# Substitutions in a minibinder against a Staphylococcus agnetis DUF5085 family protein

The target is a DUF5085 family protein from Staphylococcus agnetis.

Target sequence: MELDALIMPSVAKFEISATPEKWSKEITSIKEMFVEEDIYTVGPIMYTEVPIGLDEKSYITYIPINQEIDKSDFNIEFLQSIELFPTISHKCFEKEEFDEVYQKIRNFSMENNIILKEQPFYHVILEYAGGNLYEIHAEVDLDRTEINE

Starting binder: NRSRRQVLRRFEEAVDRFLDKFEKLFDRIRKSNGGDDDDDDDVIFFLFRLLFIILRSAFERLEYYLEEIDRRR

Folding the sequences together gives this model.
């Protein structure tokens, strides 16, 4: 558990309302569509999620890509960069650990008198040969956090 | 090579924007502490911590991007 920064340049941003399984399929479809236009993923996928129904969630998804895109061509927003600083971050290996990670981040926030922004946690998916690592960030609200020490 | 150069440039630009935010945060902390000499050492230490966090995070993410670009060729 630590203070951190989240820096992700050159991202395609879009929202998907889906089950987790459908979300995974939609990401694959978007990547395939990108490849047809010589657009490739160049960094880790990141997302936020908010429950909206029984199993459905609203996913905001960020895919780092190798070139700028025009929204009129893909109906997908392009951002020069995602820049969150400071954040409180923690890593885990399994999605089943997420609730525990959220609680650890909130406990760290309270123990250190740090106020978090009212927004969903960011989940960075780091892909390695042995499996995925999830890097989870909560953005600090510096305007509401008193820096006395 | 072109993709690597573009990624490096965009990371440099992101770090520059963080340094601008960092300068504004520094000014806010100085005003909050009223410029007391005892607080100057704490401010300097805090600033070094923040700068280290920014640079470490940027470097680690950049390494990931560059490895991803090489893997997808």
């Amino acid at each position: 558990m630590e203070l951190d920064a989240l820096i992700m340049p050159s991202v395609a941003k879009f929202e998907i309302s889906a089950t987790p399984e459908k979300w995974s399929k939609e990401i694959t479809s978007i990547k395939e569509m990108f490849v047809e236009e010589d657009i490739y993923t160049v960094g880790p996928i990141m997302y936020t999620e908010v429950p909206i129904g029984l199993d459905e969630k609203s996913y905001i998804t960020y895919i780092p890509i190798n070139q700028e895109i025009d929204k009129s061509d893909f109906n997908i927003e392009f951002l020069q960069s995602i820049e969150l600083f400071p954040t409180i971050s923690h890593k885990c290996f399994e999605k089943e650990e997420f609730d525990e990670v959220y609680q650890k981040i909130r406990n760290f926030s309270m123990e250190n008198n740090i106020i978090l922004k009212e927004q969903p946690f960011y989940h960075v998916i780091l892909e390695y040969a042995g499996g995925n690592l999830y890097e989870i960030h909560a953005e600090v609200d510096l305007d509401r956090t008193e820096i006395n020490e | 090579n072109r993709s690597r150069r573009q990624v490096l440039r965009r990371f440099e630009e992101a770090v520059d924007r963080f340094l601008d935010k960092f300068e504004k945060l520094f000014d806010r902390i100085r005003k909050s502490n009223g410029g007391d000499d005892d607080d100057d050492d704490d401010v300097i230490f805090f600033l070094f911590r923040l700068l280290f966090i920014i640079l470490r995070s940027a470097f680690e993410r950049l390494e990931y991007y560059l490895e991803e670009i090489d893997r997808r060729r």

All structures and effects on binding described here were computed, and none was measured experimentally.

## Phe18→Ile and Asp39→Ser

The first variant combined Phe18→Ile and Asp39→Ser and was predicted to be beneficial. On the binder's first helix, Ile18 lay against target Ile7, Glu83 and Phe85, just as the larger phenylalanine had. Position 39, on the second helix, made no lasting contact in either form. Binder Arg10 gained a salt bridge to target Glu68, while binder Arg28 lost one to target Asp143.

Neither substitution can be credited alone. Both were carried forward into the reference, the best design so far, on which each new variant was built and against which it was judged.

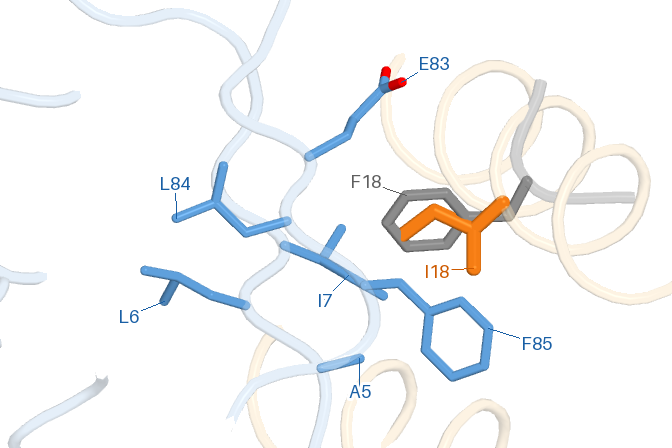
Phe18→Ile beside target Ile7, Glu83 and Phe85, with the old side chain gray, the new one orange and target residues blue. Only one of the repeated predictions is pictured each time, with dashes for its possible hydrogen bonds; the description keeps to bonds found in a majority of the models.

## Arg61→Ser

Arg61→Ser was predicted to destabilize the complex severely. From the second helix, the arginine had hydrogen-bonded to the backbone of target Ile7, rested on Pro44 and formed a salt bridge with Glu135. Serine only grazed Ile7, and binder Tyr64 also lost its hydrogen bond to the target's Glu127 backbone. Arginine's reach and positive charge probably let it tie these separate segments together.

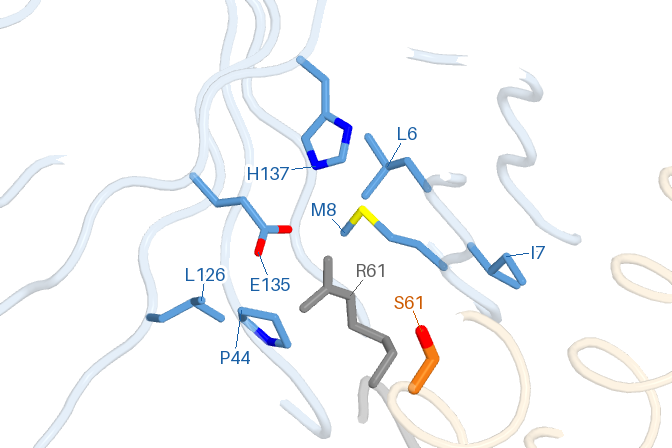
Arg61→Ser with target Ile7, Pro44 and Glu135.

## Ile54→Ser

The calculation strongly disfavored Ile54→Ser. Both side chains touched target Phe85 from the second helix, but binder Ile18 lost its contact with that ring, and binder Leu25 its contact with target Ile147. A small polar residue may have supported the surrounding packing less well in this reference, although the contacts do not fully explain so large an effect.

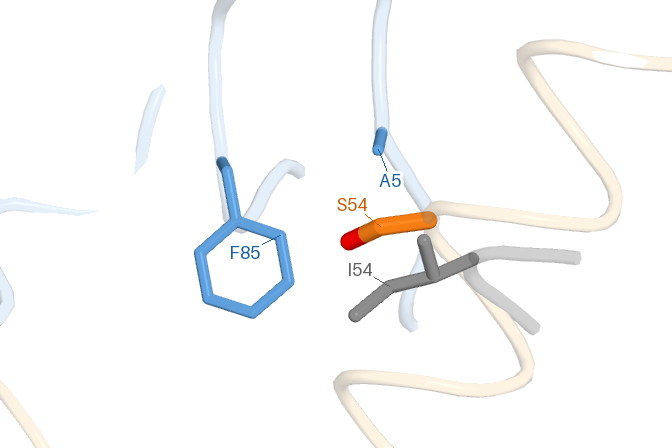
Ile54→Ser near target Ala5 and Phe85.

## Ala14→Arg and Ser57→Ile

Together, Ala14→Arg and Ser57→Ile ranked far worse. Binder Ala14 had sat against target Glu83, and binder Ser57 had hydrogen-bonded to the backbone of target Ala5. The variant could not be placed reliably on the target, so its contacts are unknown. Both replacements added bulk, making crowding plausible, but either could have been responsible.

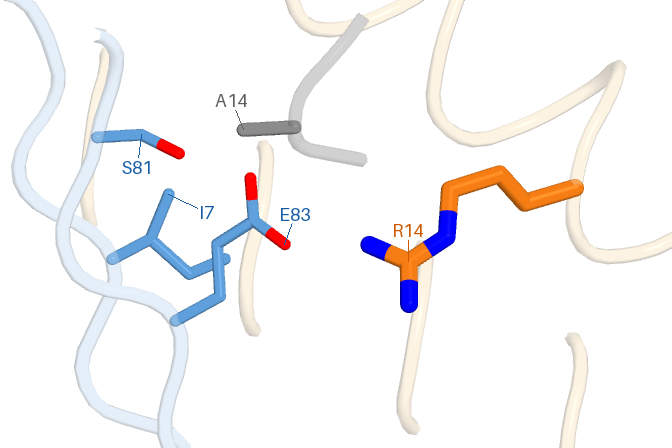
Ala14→Arg near target Ile7, Ser81 and Glu83, with the variant laid onto the earlier design's pose.

## Ser32→Asn

Ser32→Asn was predicted to be neutral. Late in the first helix, the serine had only brushed target Ile147, and asparagine found no consistent partner. There was apparently little to lose here.

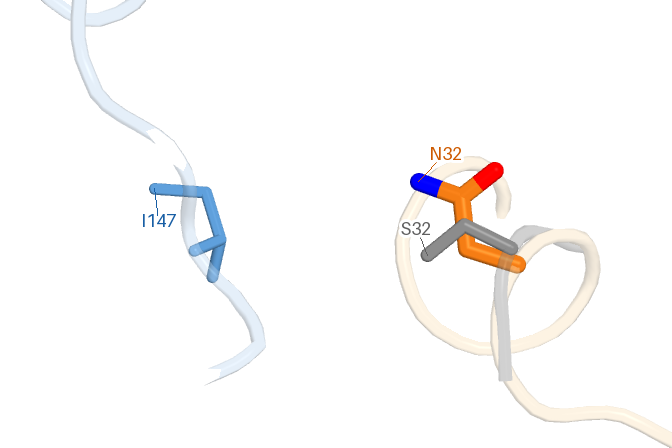
Ser32→Asn near target Ile147.

## Ser57→Lys

With Ser57→Lys, the ranking hardly moved. Lysine gave up the hydrogen bond to target Ala5 but formed salt bridges with Asp4 and Glu135 and lay along Ala5 and Ile7. Meanwhile, binder Arg61 lost its hydrogen bond to the target's Ile7 backbone, and binder Phe46 and Leu50 came away from target Leu3. Gains and losses may have cancelled.

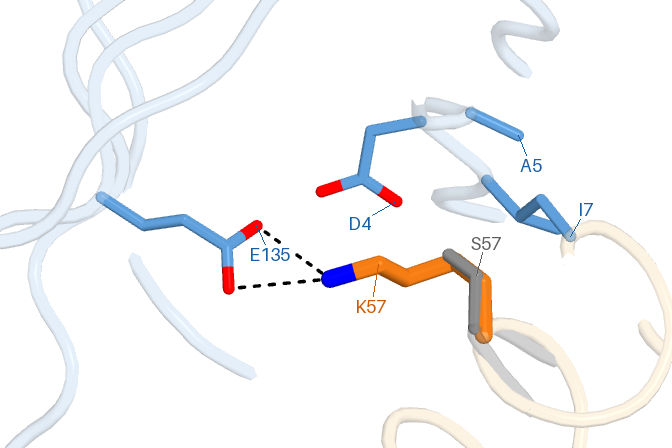
Ser57→Lys with target Asp4, Ala5, Ile7 and Glu135.

## Gln6→Tyr

Gln6→Tyr was predicted to stabilize the complex. Near the start of the first helix, glutamine had made only glancing contact with target Asn66. Tyrosine packed against target Ser10, Asn66 and Gln67 and hydrogen-bonded to Ser10 and the Glu68 backbone. A broad ring with a hydroxyl group seems well suited to these polar loops, offering both surface and hydrogen bonding.

Elsewhere, binder Phe46 gained contact with target Leu142 and Ile147, while binder Phe11 lost contact with target Ile7. This variant became the new reference.

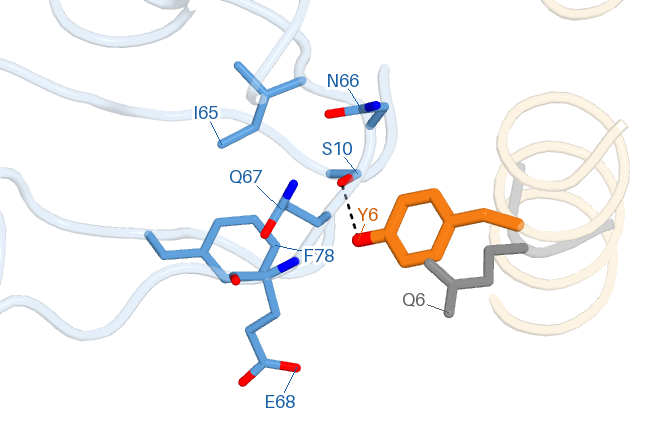
Gln6→Tyr among target Ser10, Asn66, Gln67 and Glu68.

## Ile54→Ser with Tyr6 in place

On the new reference, Ile54→Ser was predicted to be harmless. Isoleucine's packing against target Phe85 gave way to faint contacts with Ala5, Ile7 and Phe85, and binder Phe46 left target Leu142. The earlier penalty thus depended on context. Perhaps the added hold from Tyr6 made Ile54 less necessary, though the contacts do not establish this.

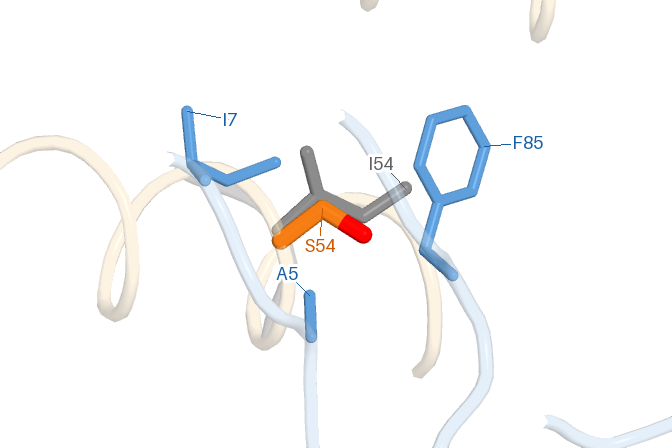
Ile54→Ser near target Ala5, Ile7 and Phe85.

## Val43→Ser

The calculation was indifferent to Val43→Ser. Neither residue engaged the target consistently from this early part of the second helix, which probably explains why added polarity mattered so little.

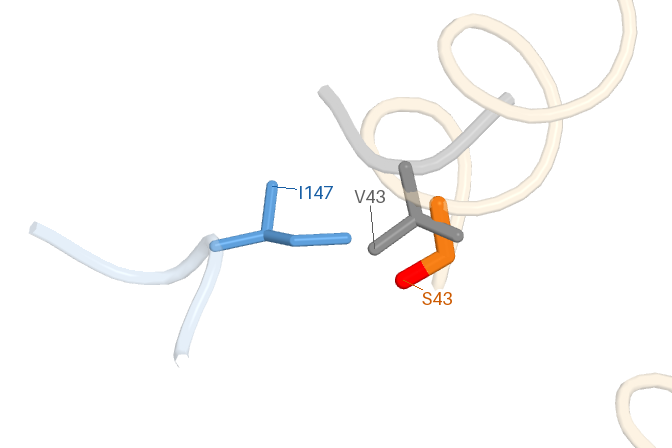
Val43→Ser near target Ile147.

## Ser57→Lys with Tyr6 in place

Ser57→Lys ranked about level with this reference. Lysine again traded the hydrogen bond to target Ala5 for salt bridges with Asp4 and Glu135. However, it also approached target Lys91, and binder Glu60 now lay close to target Glu135. These like-charge pairs may have offset the new attractions.

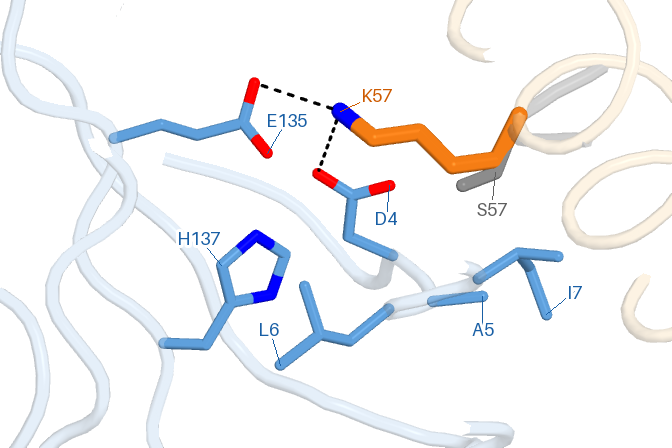
Ser57→Lys with target Asp4, Ala5 and Glu135.

## Phe22→Tyr and Val43→Ser

Pairing Phe22→Tyr with Val43→Ser had a neutral predicted effect. On the first helix, either ring at position 22 only skimmed target Phe85. Binder Ser43 now hydrogen-bonded to target Asn148, where valine had had no regular partner. Against that small gain, binder Phe46 and Ala58 lost their contacts with target Leu142 and Ile7, respectively.

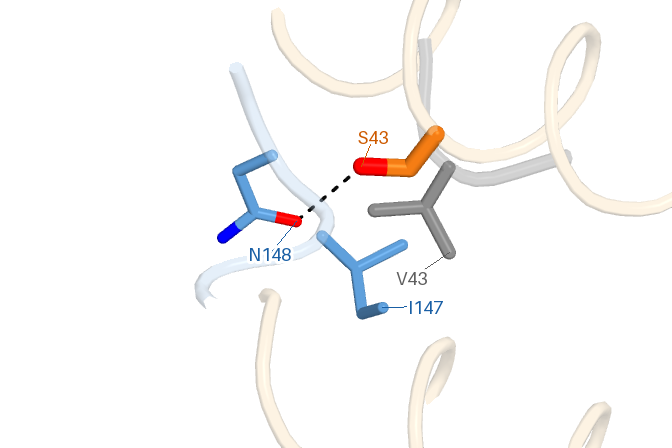
Val43→Ser beside target Ile147 and Asn148.

## Ile54→Ser and Arg72→His

The combination of Ile54→Ser and Arg72→His ranked neither better nor worse. Binder Ser54 kept the contact with target Phe85, and binder Phe22 gained one. At the end of the second helix, Arg72 had leaned on target Tyr40, whereas histidine just reached Thr41. Binder Arg10 and Arg56 lost their salt bridges to target Glu68 and Glu2, perhaps balanced by new packing from binder Val43 and Phe46.

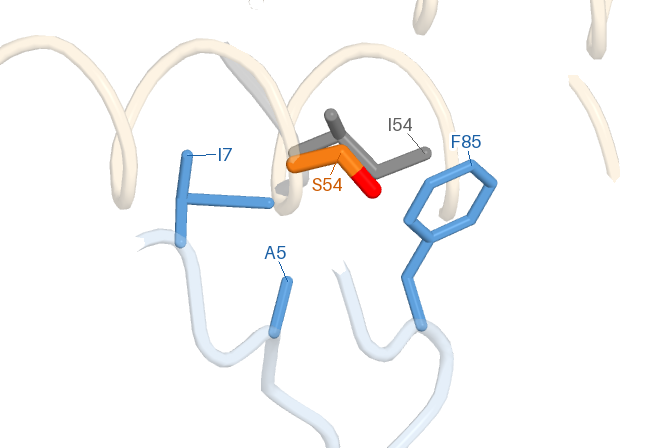
Ile54→Ser with target Ala5, Ile7 and Phe85.

## Arg72→His

Alone, Arg72→His was predicted to be neutral. The contact with target Tyr40 disappeared and nothing lasting replaced it, suggesting that this end of the binder contributed little.

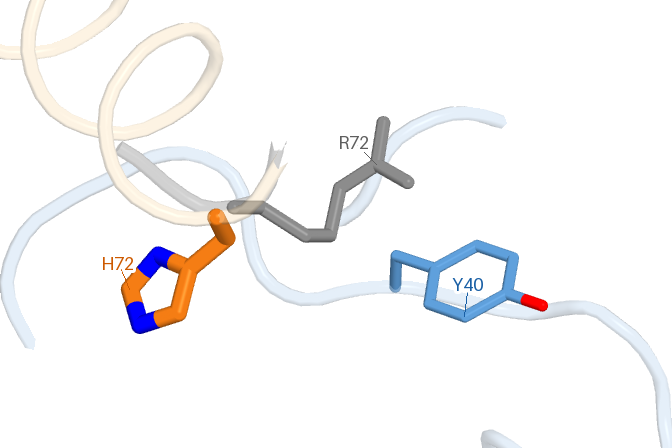
Arg72→His near target Tyr40.

## Arg17→Ile and Lys21→Arg

Arg17→Ile with Lys21→Arg left the ranking essentially unchanged. Both original residues, a turn apart on the first helix, had formed salt bridges with target Glu83. Ile17 kept only packing against it, while Arg21 retained the bridge, hydrogen-bonded to the Glu83 backbone and reached target Phe85. One well-placed positive charge may have been enough for this glutamate.

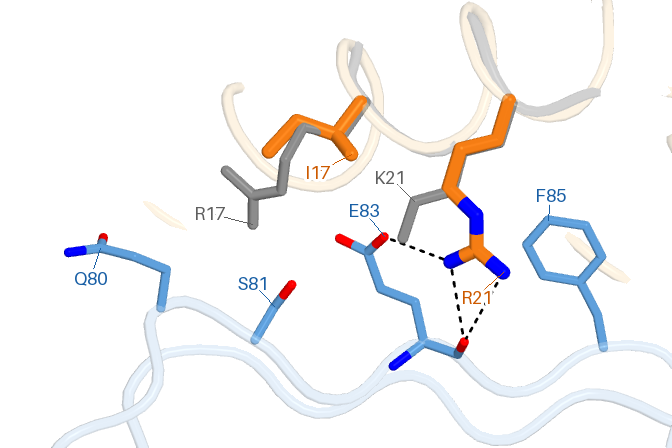
Arg17→Ile and Lys21→Arg beside target Glu83 and Phe85.

## Phe11→Met and Ala14→Arg

Phe11→Met plus Ala14→Arg was predicted to be highly deleterious. Binder Phe11 had packed against target Pro9, while binder Ala14 lightly touched Pro9, Ser81 and Glu83. No dependable binding arrangement emerged for the variant. Both variants containing Arg14 behaved this way, hinting that arginine was too large for the site despite the nearby glutamate. It was never tested alone, however, and losing the Phe11 ring could also have mattered.

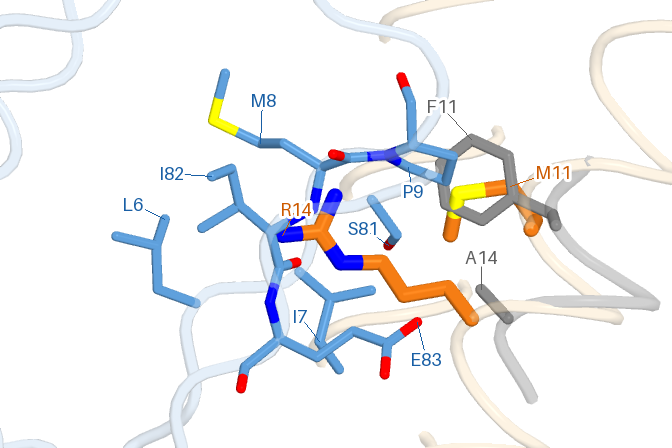
Phe11→Met and Ala14→Arg near target Pro9, Ser81 and Glu83, with the variant laid onto the earlier design's pose.

## Arg28→Tyr and Ser57→Asp

The calculation neither favored nor disfavored Arg28→Tyr with Ser57→Asp. On the first helix, Tyr28 gave up arginine's salt bridge to target Asp143 and found no replacement. Binder Asp57 stayed against target Ala5 and shifted its hydrogen bond from that backbone to Ile7's, but sat near the like-charged Asp4 and Glu135. Since both lysine and aspartate were tolerated, charge at position 57 did not appear decisive.

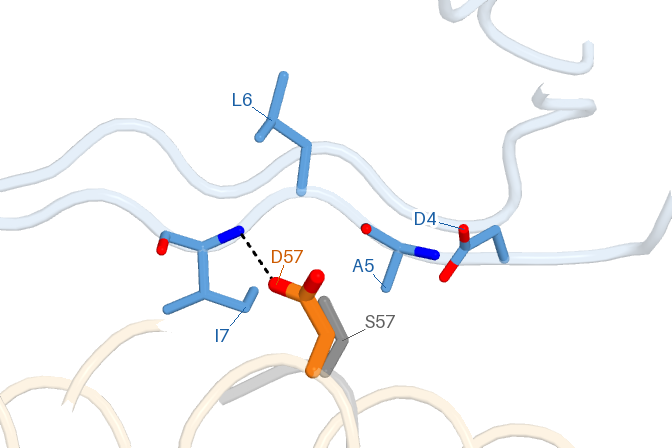
Ser57→Asp with target Asp4, Ala5 and Ile7.

## Asp42→Ala and Arg71→Asn

Asp42→Ala and Arg71→Asn, toward opposite ends of the second helix, were jointly predicted to be harmless. Ala42 removed a negative charge near target Glu149 and just touched Ile147. Asn71 lost arginine's slight contact with target Glu127. Both interactions may have been too peripheral to matter.

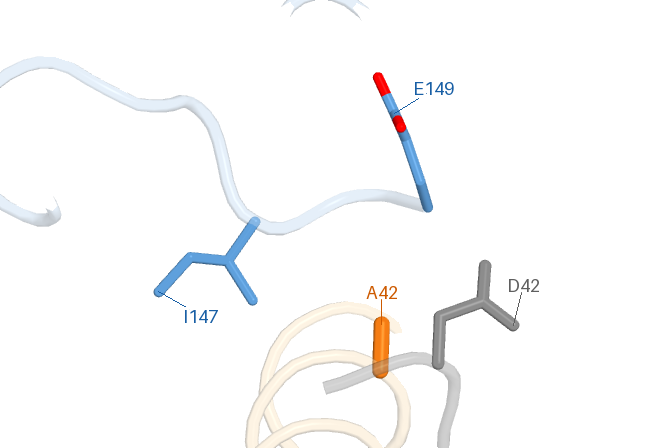
Asp42→Ala near target Ile147 and Glu149.

## Tyr64→Met and Arg72→His

A variant carrying Tyr64→Met and Arg72→His ranked about the same as the reference. On the second helix, Tyr64 had covered target Gly43, Pro44, Leu126 and Tyr128 and hydrogen-bonded to the Glu127 backbone. Methionine kept only Pro44 and Leu126, while binder His72 exchanged arginine's contact with target Tyr40 for a light touch on Thr41. Nonpolar cover of Pro44 and Leu126 may have been the main job of position 64.

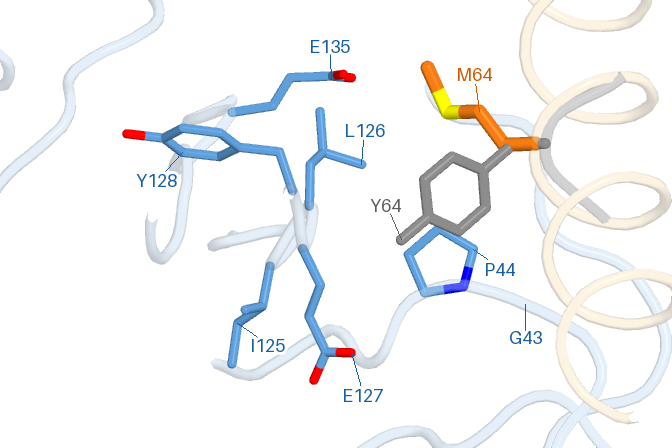
Tyr64→Met with target Pro44, Leu126, Glu127 and Tyr128.

## Phe22→Leu and Leu50→Phe

Phe22→Leu with Leu50→Phe was predicted to be neutral. Binder position 22 remained in marginal contact with target Phe85. On the second helix, Phe50 spanned target Phe85 and Pro86, where leucine had packed against Pro86 only. Binder Phe46 and Ala58 lost their hold on target Leu142 and Ile7, so packing seems to have been redistributed more than increased.

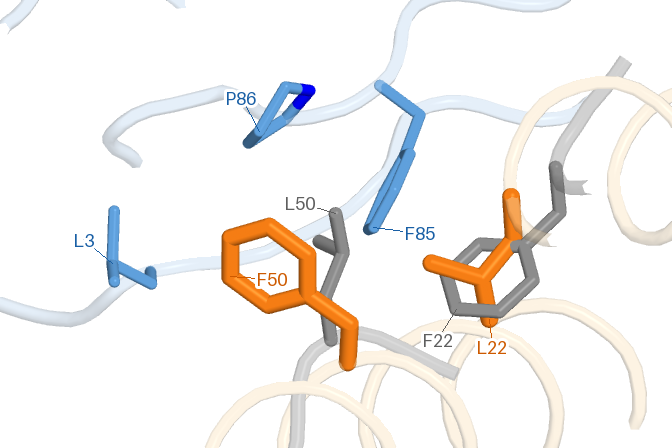
Phe22→Leu and Leu50→Phe near target Phe85 and Pro86.

## The final design

The best design overall carried Gln6→Tyr, Phe18→Ile and Asp39→Ser. It ranked far better than the starting binder, and its interface was predicted with confidence.

Final binder: NRSRRYVLRRFEEAVDRILDKFEKLFDRIRKSNGGDDDSDDDVIFFLFRLLFIILRSAFERLEYYLEEIDRRR

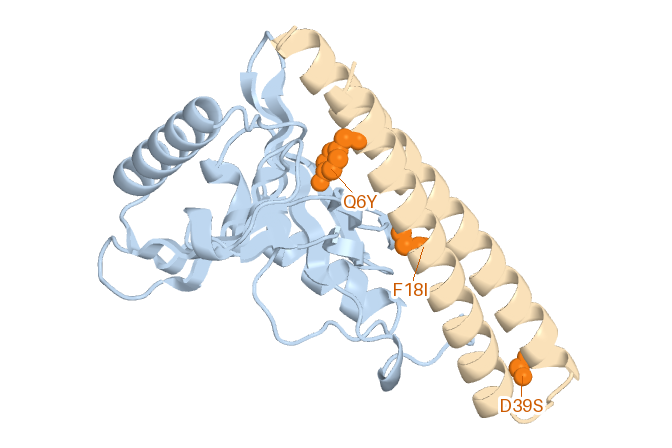
The final complex, with the target pale blue, the binder pale orange and side chains that differ from the start shown as orange spheres.

## What the predictions favor against this target

The clearest preferences were for tyrosine at binder position 6, against the target loops bearing Ser10 and Asn66 to Glu68, and for a long, positive side chain at binder position 61, where arginine reached target Pro44 and Glu135.

The modeled interface also rested on nonpolar packing. Binder Ile18 and Ile54 met target Phe85, binder Phe11 met target Pro9, and binder position 64, as tyrosine or methionine, covered target Pro44 and Leu126. Binder Tyr65 lay across target Pro9 and Val42 to Pro44, while binder Leu25, Ile29 and Phe46 covered the patch formed by target Leu142 and Ile147, though these four binder residues were never varied. A positive residue facing target Glu83 was present throughout. Binder position 57 accepted serine, lysine or aspartate, and peripheral positions such as 32, 43 and 72 tolerated the changes tried, with no predicted gain.

The predictions argue against shortening binder Arg61 and, less certainly, against a bulky residue at position 14. Isoleucine remains the safer choice at position 54, since serine was tolerated only with Tyr6 present. Extra salt bridges from position 57 brought no predicted benefit, whereas giving a lightly engaged position both packing and hydrogen bonds, as Tyr6 did, was favored.